Target, a Cro/Cl family transcriptional regulator from Pseudomonas: MSLGARLKSERLRLGLSQSAVGSIGGIEVNAQGRYESGIRVPRADYLAAVAKAGVDILFVITGERSQNGNADSAKAVEALDSATECLEKAKELIH

Starting nanobody binder, numbered sequentially along its chain: QVQLQESGGGLVQAGGSLRLSCAASGSISSIRSEGWYRQAPGKEREFVATILRRGNTAYADSVKGRFTISRDNAKNTVYLQMNSLKPEDTAVYYCAVAELSGGNEDELYFYWGQGTQVTVSS

All structures and outcomes here are a model's predictions, plausible but untested by experiment.

## Positions 50 and 108

Should the binder with T to S at position 50 (CDR2) and L to F at position 108 (CDR3) bind worse than the starting sequence? Yes, far worse, the model predicts.

Binder T50 rests on target L16, and binder L108 on target L12, G15 and L16. The variant cannot be placed reliably. Either mutation may spoil this hydrophobic fit, and the starting design remains the parent sequence.

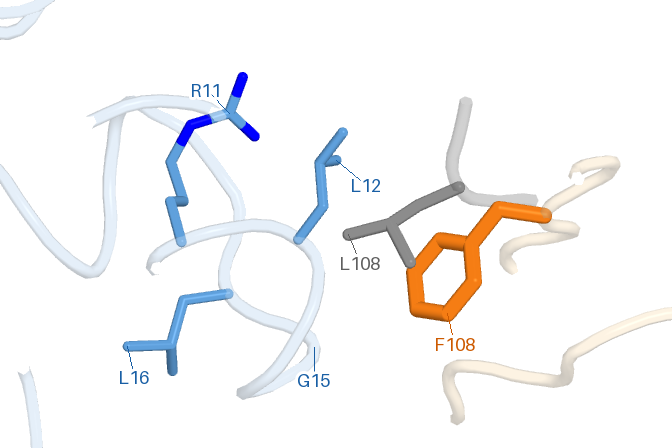
L to F at position 108, overlaid on the parent pose, with the old side chain gray, the new one orange and target R11, L12, G15 and L16 blue. The close-ups each come from a single predicted structure, whose polar contacts are dashed; the text goes by what most predictions agree on, which may be fewer bonds.

## Position 29

Could S to K at position 29 (CDR1) cost the binder some grip? No, the predicted grip stays about the same.

Serine only grazes target E85, and lysine finds no lasting partner despite its positive charge. The mutation is not kept.

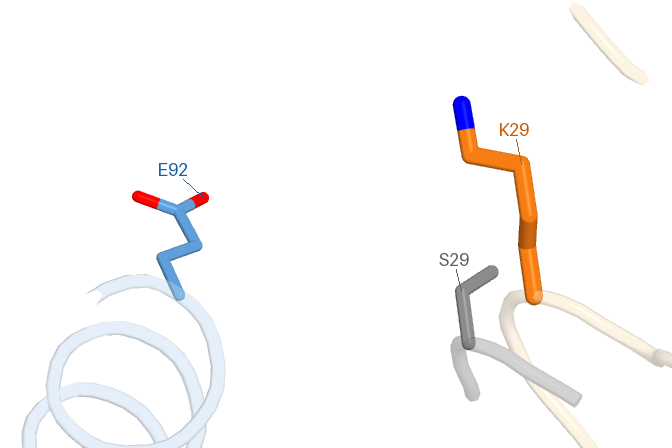
S to K at position 29, with target E92.

## Positions 107 and 108

Does the binder gain or lose affinity with E to Y at position 107 and L to V at position 108, both in CDR3? It loses much of its predicted affinity.

Binder E107 only brushes target L12, while valine may be too short to cover the patch beneath binder L108. With no dependable pose, that remains an inference. Both mutations are dropped.

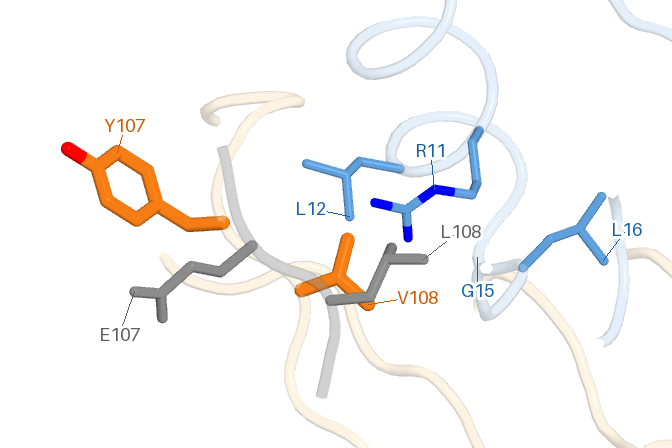
E to Y at position 107 and L to V at position 108, with target L12, G15 and L16.

## Positions 56 and 58

Do N to Y at position 56 and A to I at position 58, both in CDR2, make the binder stick better? No, predicted binding worsens.

Binder N56 skims target A53, and binder A58 meets target I24. The larger replacements may fit awkwardly, but their placement is uncertain. The parent sequence stands.

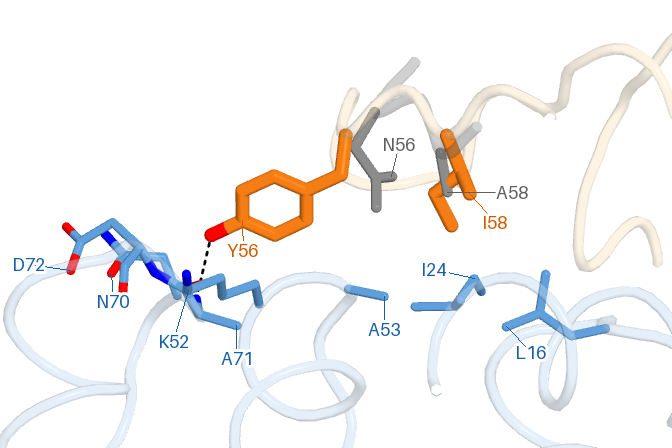
N to Y at position 56 and A to I at position 58, with target L16, I24 and A53.

## Position 110

What does F to Y at position 110 (CDR3) do to binding? Predicted binding becomes weaker.

Both rings lie against target S17, and tyrosine adds a hydrogen bond to its backbone. The contacts therefore do not explain the loss. Phenylalanine stays.

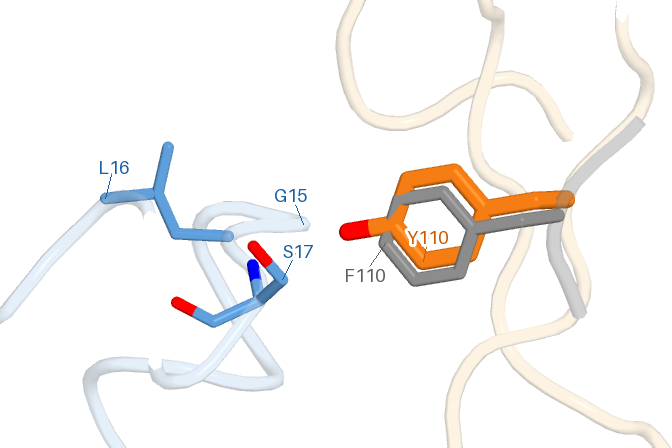
F to Y at position 110, with target G15, L16 and S17.

## Positions 58 and 98

Do A to F at position 58 and A to H at position 98 (CDR3) hurt binding? Yes, modelled binding suffers.

Binder A58 sits against target I24, and binder A98 just reaches target G15. Either ring could crowd its site, though the model settles on no clear arrangement. Neither is kept.

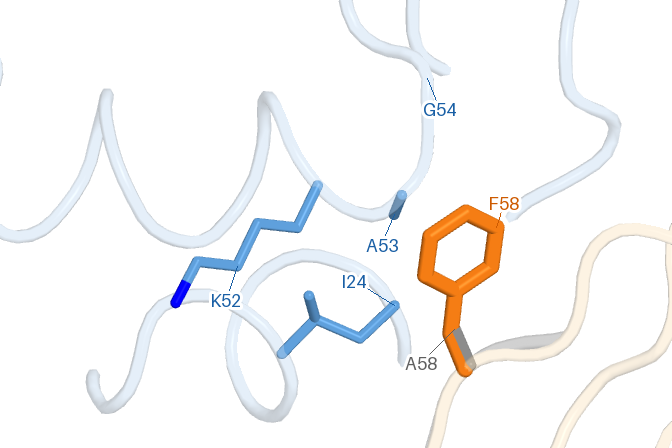
A to F at position 58, overlaid on the parent pose, with target I24, K52 and A53.

## Positions 27 and 33

Should S to K at position 27 with S to Y at position 33, both in CDR1, bind worse than the parent sequence? Yes, it is expected to bind far worse.

Binder S27 hardly reaches target E92, but binder S33 nestles against target G15 and hydrogen-bonds to its backbone. Glycine allows a close approach that may leave no room for tyrosine. No trustworthy pose confirms this, and both serines stay.

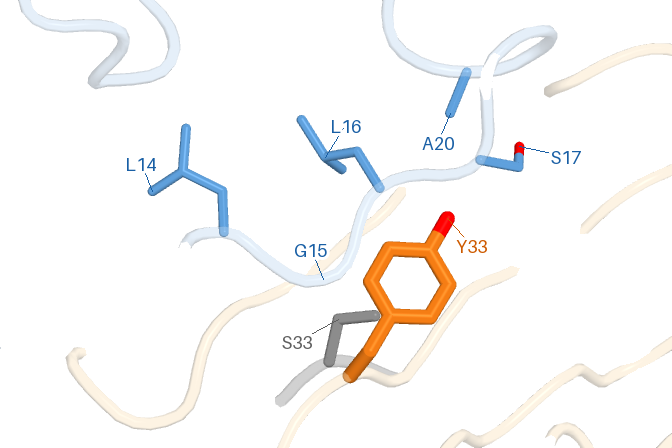
S to Y at position 33, overlaid on the parent pose, with target L14, G15 and L16.

## Positions 52 and 110

Could L to F at position 52 (CDR2) and F to L at position 110 loosen the grip? Yes, the predicted grip loosens sharply.

Binder L52 lies across target L14 and L16, and binder F110 covers target S17. Both replacements remain hydrophobic, which suggests that shape matters, but the variant's binding mode is unresolved. It is set aside.

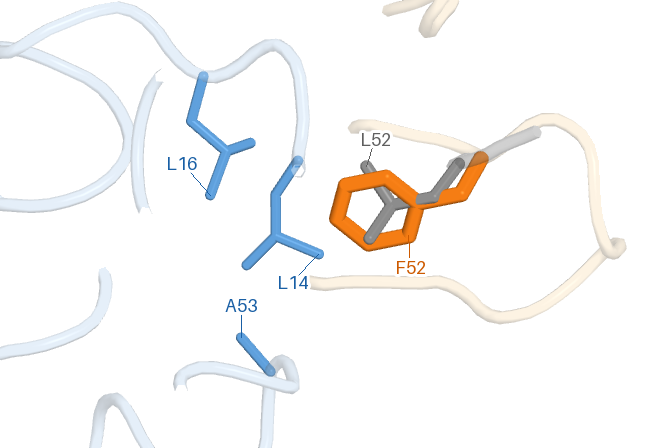
L to F at position 52, overlaid on the parent pose, with target L14, L16 and A53.

## Positions 32 and 110

Is affinity gained or lost with R to M at position 32 (CDR1) and F to V at position 110? Computed affinity falls steeply.

Binder R32 leans on target G15, and valine may be too small to replace the ring over target S17. Without a reliable pose or separate tests, neither mutation can be blamed alone. The parent sequence is unchanged.

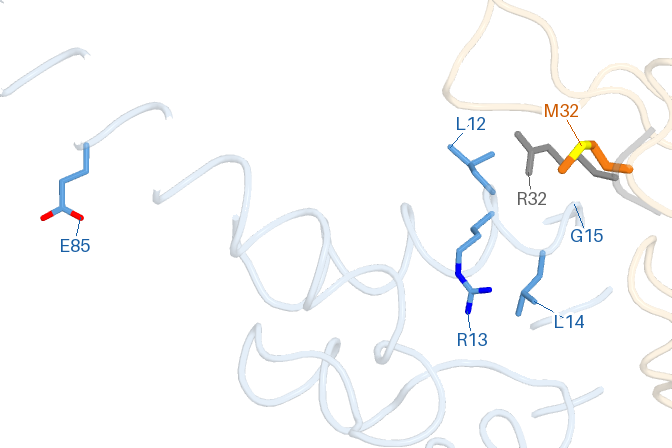
R to M at position 32, with target R13, L14 and G15.

## Position 34

Does E to Q at position 34 (CDR1) make the binder stick better? Yes, it improves predicted binding.

Neither side chain holds a steady target contact. Nearby, binder R32 trades its packing against target G15 for a hydrogen bond to the backbone of target R13. Removing the negative charge may help indirectly. Q34 enters the parent sequence.

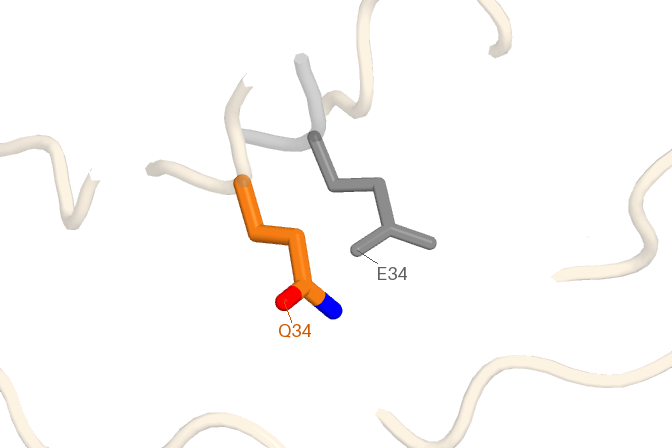
E to Q at position 34, with no target residue close enough to draw.

## Positions 32 and 58

What follows from R to L at position 32 and A to L at position 58? Modelled binding becomes stronger.

Binder L32 packs against target G15, giving up arginine's bond to target R13. Where alanine met only target I24, binder L58 also reaches target L16 and A53. The wider hydrophobic contact plausibly outweighs a further lost hydrogen bond, from binder N56 to the backbone of target A53, though the credit cannot be divided. Both mutations carry forward.

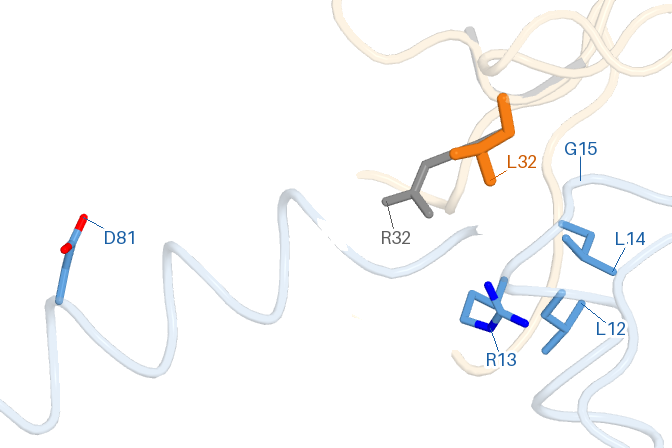
R to L at position 32, with target R13, L14 and G15.

## Positions 58 and 100

Do L to S at position 58 and L to D at position 100 (CDR3) hurt binding? Yes, predicted binding suffers badly.

Serine probably cannot cover target L16, I24 and A53 as leucine does, and aspartate puts a charge where binder L100 grazes target L12. The model finds no convincing complex, and both leucines stay.

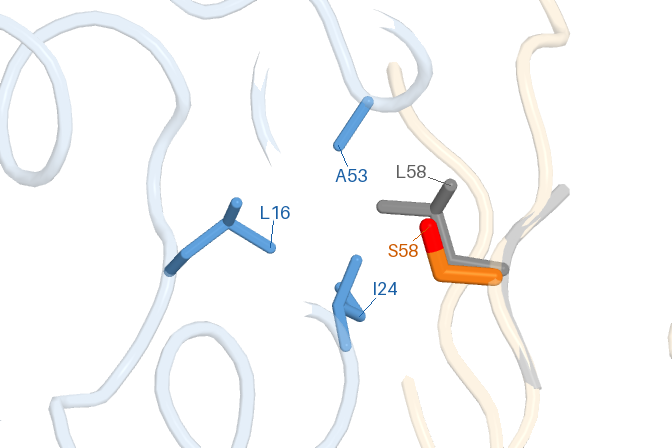
L to S at position 58, overlaid on the parent pose, with target L16, I24 and A53.

## Positions 54 and 57

Should R to S at position 54 with T to P at position 57, both in CDR2, bind worse than the parent sequence? No, it is predicted to bind better.

Neither position contacts the target steadily before or after; binder R54's starting salt bridge to target D81 is already gone. Binder S33 loses its packing against target G15, so contacts do not explain the gain. Proline may stiffen the loop. Both mutations are kept.

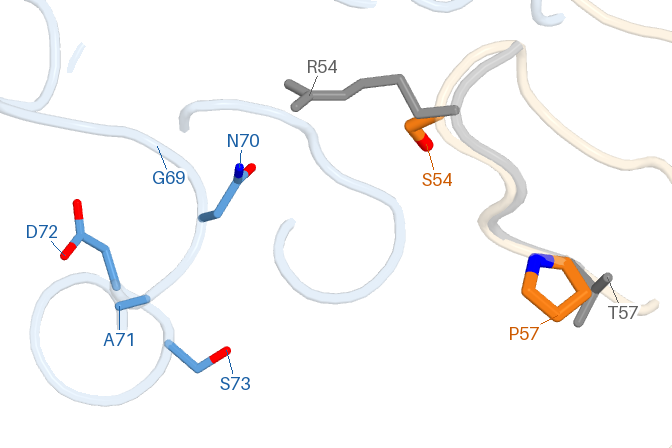
R to S at position 54 and T to P at position 57, with target N70, A71 and D72.

## Positions 32, 33, 52 and 108

Could L to F at positions 32, 52 and 108, plus S to F at position 33, cost some grip? Yes, the computed grip is far looser.

In the parent sequence, these leucines cover target L12, L14, G15 and L16, while binder S33 bonds to the backbone of target G15. Four rings probably overcrowd this stretch, although no firm pose emerges. All are discarded.

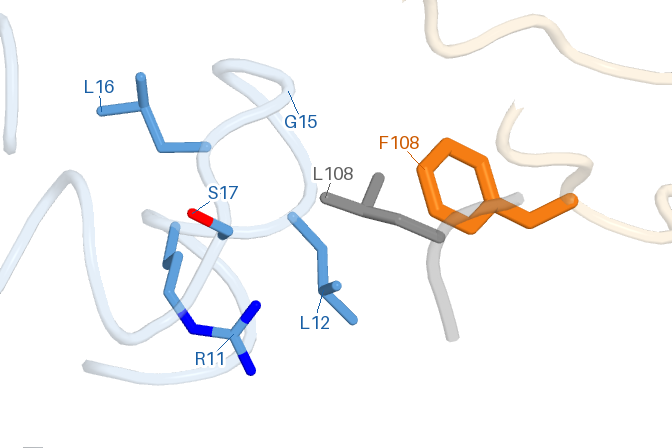
L to F at position 108, overlaid on the parent pose, with target L12, G15 and L16.

## Positions 56, 101, 102 and 105

Does affinity rise or fall with N to L at position 56, S to N at position 101, G to P at position 102 and E to P at position 105? Predicted affinity rises.

In the parent sequence, binder N56 again hydrogen-bonds to the backbone of target A53; leucine packs against that alanine instead. The three CDR3 positions have no steady contacts beforehand, and afterwards only binder P105 brushes target L12. Nonpolar packing or a stiffer loop could be responsible. All four join the parent sequence.

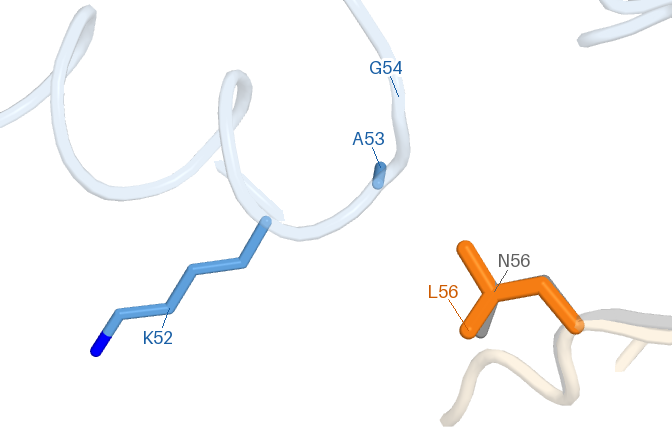
N to L at position 56, with target K52, A53 and G54.

## Aspartate at position 58

Does L to D at position 58 make the binder stick better? No, predicted binding is far worse.

Leucine covers target L16, I24 and A53, whereas the variant has no credible docked arrangement. Burying a charge against these nonpolar side chains is probably costly. Leucine stays.

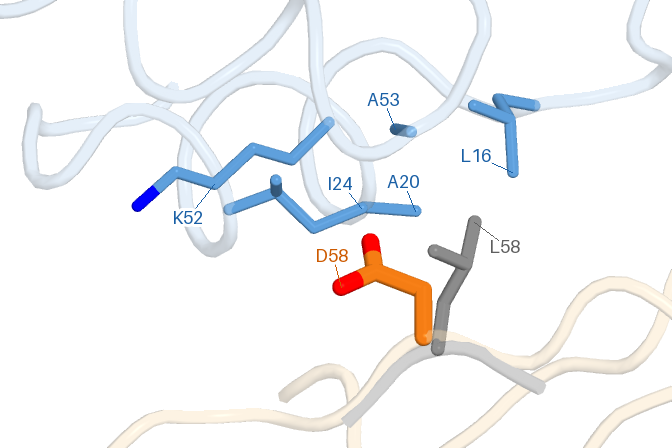
L to D at position 58, overlaid on the parent pose, with target L16, I24 and A53.

## Phenylalanine at position 58

What consequence does L to F at position 58 have? Modelled binding becomes much weaker.

The ring keeps target I24 and A53 but exchanges target L16 for K52. Binder F47 shifts from target I24 to S23, binder L52 loses target L14, and binder L56 loses target A53. The extra bulk appears to unseat its neighbours, and the mutation is dropped.

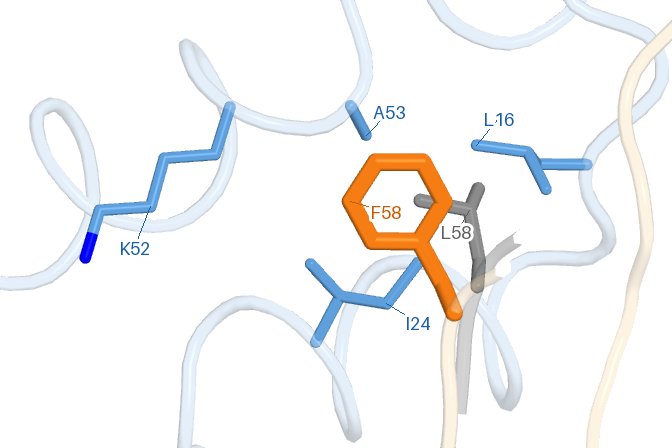
L to F at position 58, with target L16, I24, K52 and A53.

## What this target wants

The best design, predicted to bind far better than the start, carries Q34, L32, L58, S54, P57, L56, N101, P102 and P105: QVQLQESGGGLVQAGGSLRLSCAASGSISSILSQGWYRQAPGKEREFVATILRSGLPLYADSVKGRFTISRDNAKNTVYLQMNSLKPEDTAVYYCAVAELNPGNPDELYFYWGQGTQVTVSS

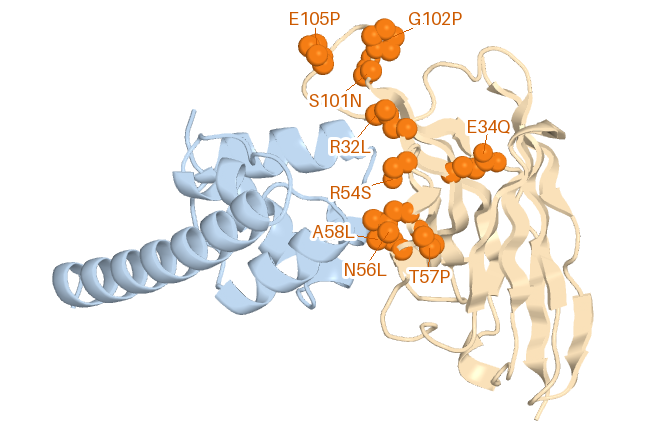
The final complex, with the target pale blue, the binder pale orange and side chains that differ from the start as orange spheres.

The predictions favor medium-sized hydrophobic side chains over the target's L12 to L16 stretch, supplied by binder L32, L52, L100 and L108. The clearest preference is for leucine at binder position 58, bridging target L16, I24 and A53, with binder L56 also on target A53 and framework F47 on target A20 and I24.

They also favor keeping small binder residues, S33 and A98, against target G15, and phenylalanine at position 110 against target S17. Hydrogen bonds link binder S33 to the backbone of target G15, framework Y37 to target S17, and the backbone of binder D106 to target K8. Away from the main contacts, neutral Q34 helps in the model, and loop prolines accompany gains.

The predictions disfavor aspartate or phenylalanine at position 58 and tyrosine at position 110. Less certainly, because those mutations come in combinations, they discourage shrinking the contact leucines or adding aromatic rings at positions 33, 52 and 108.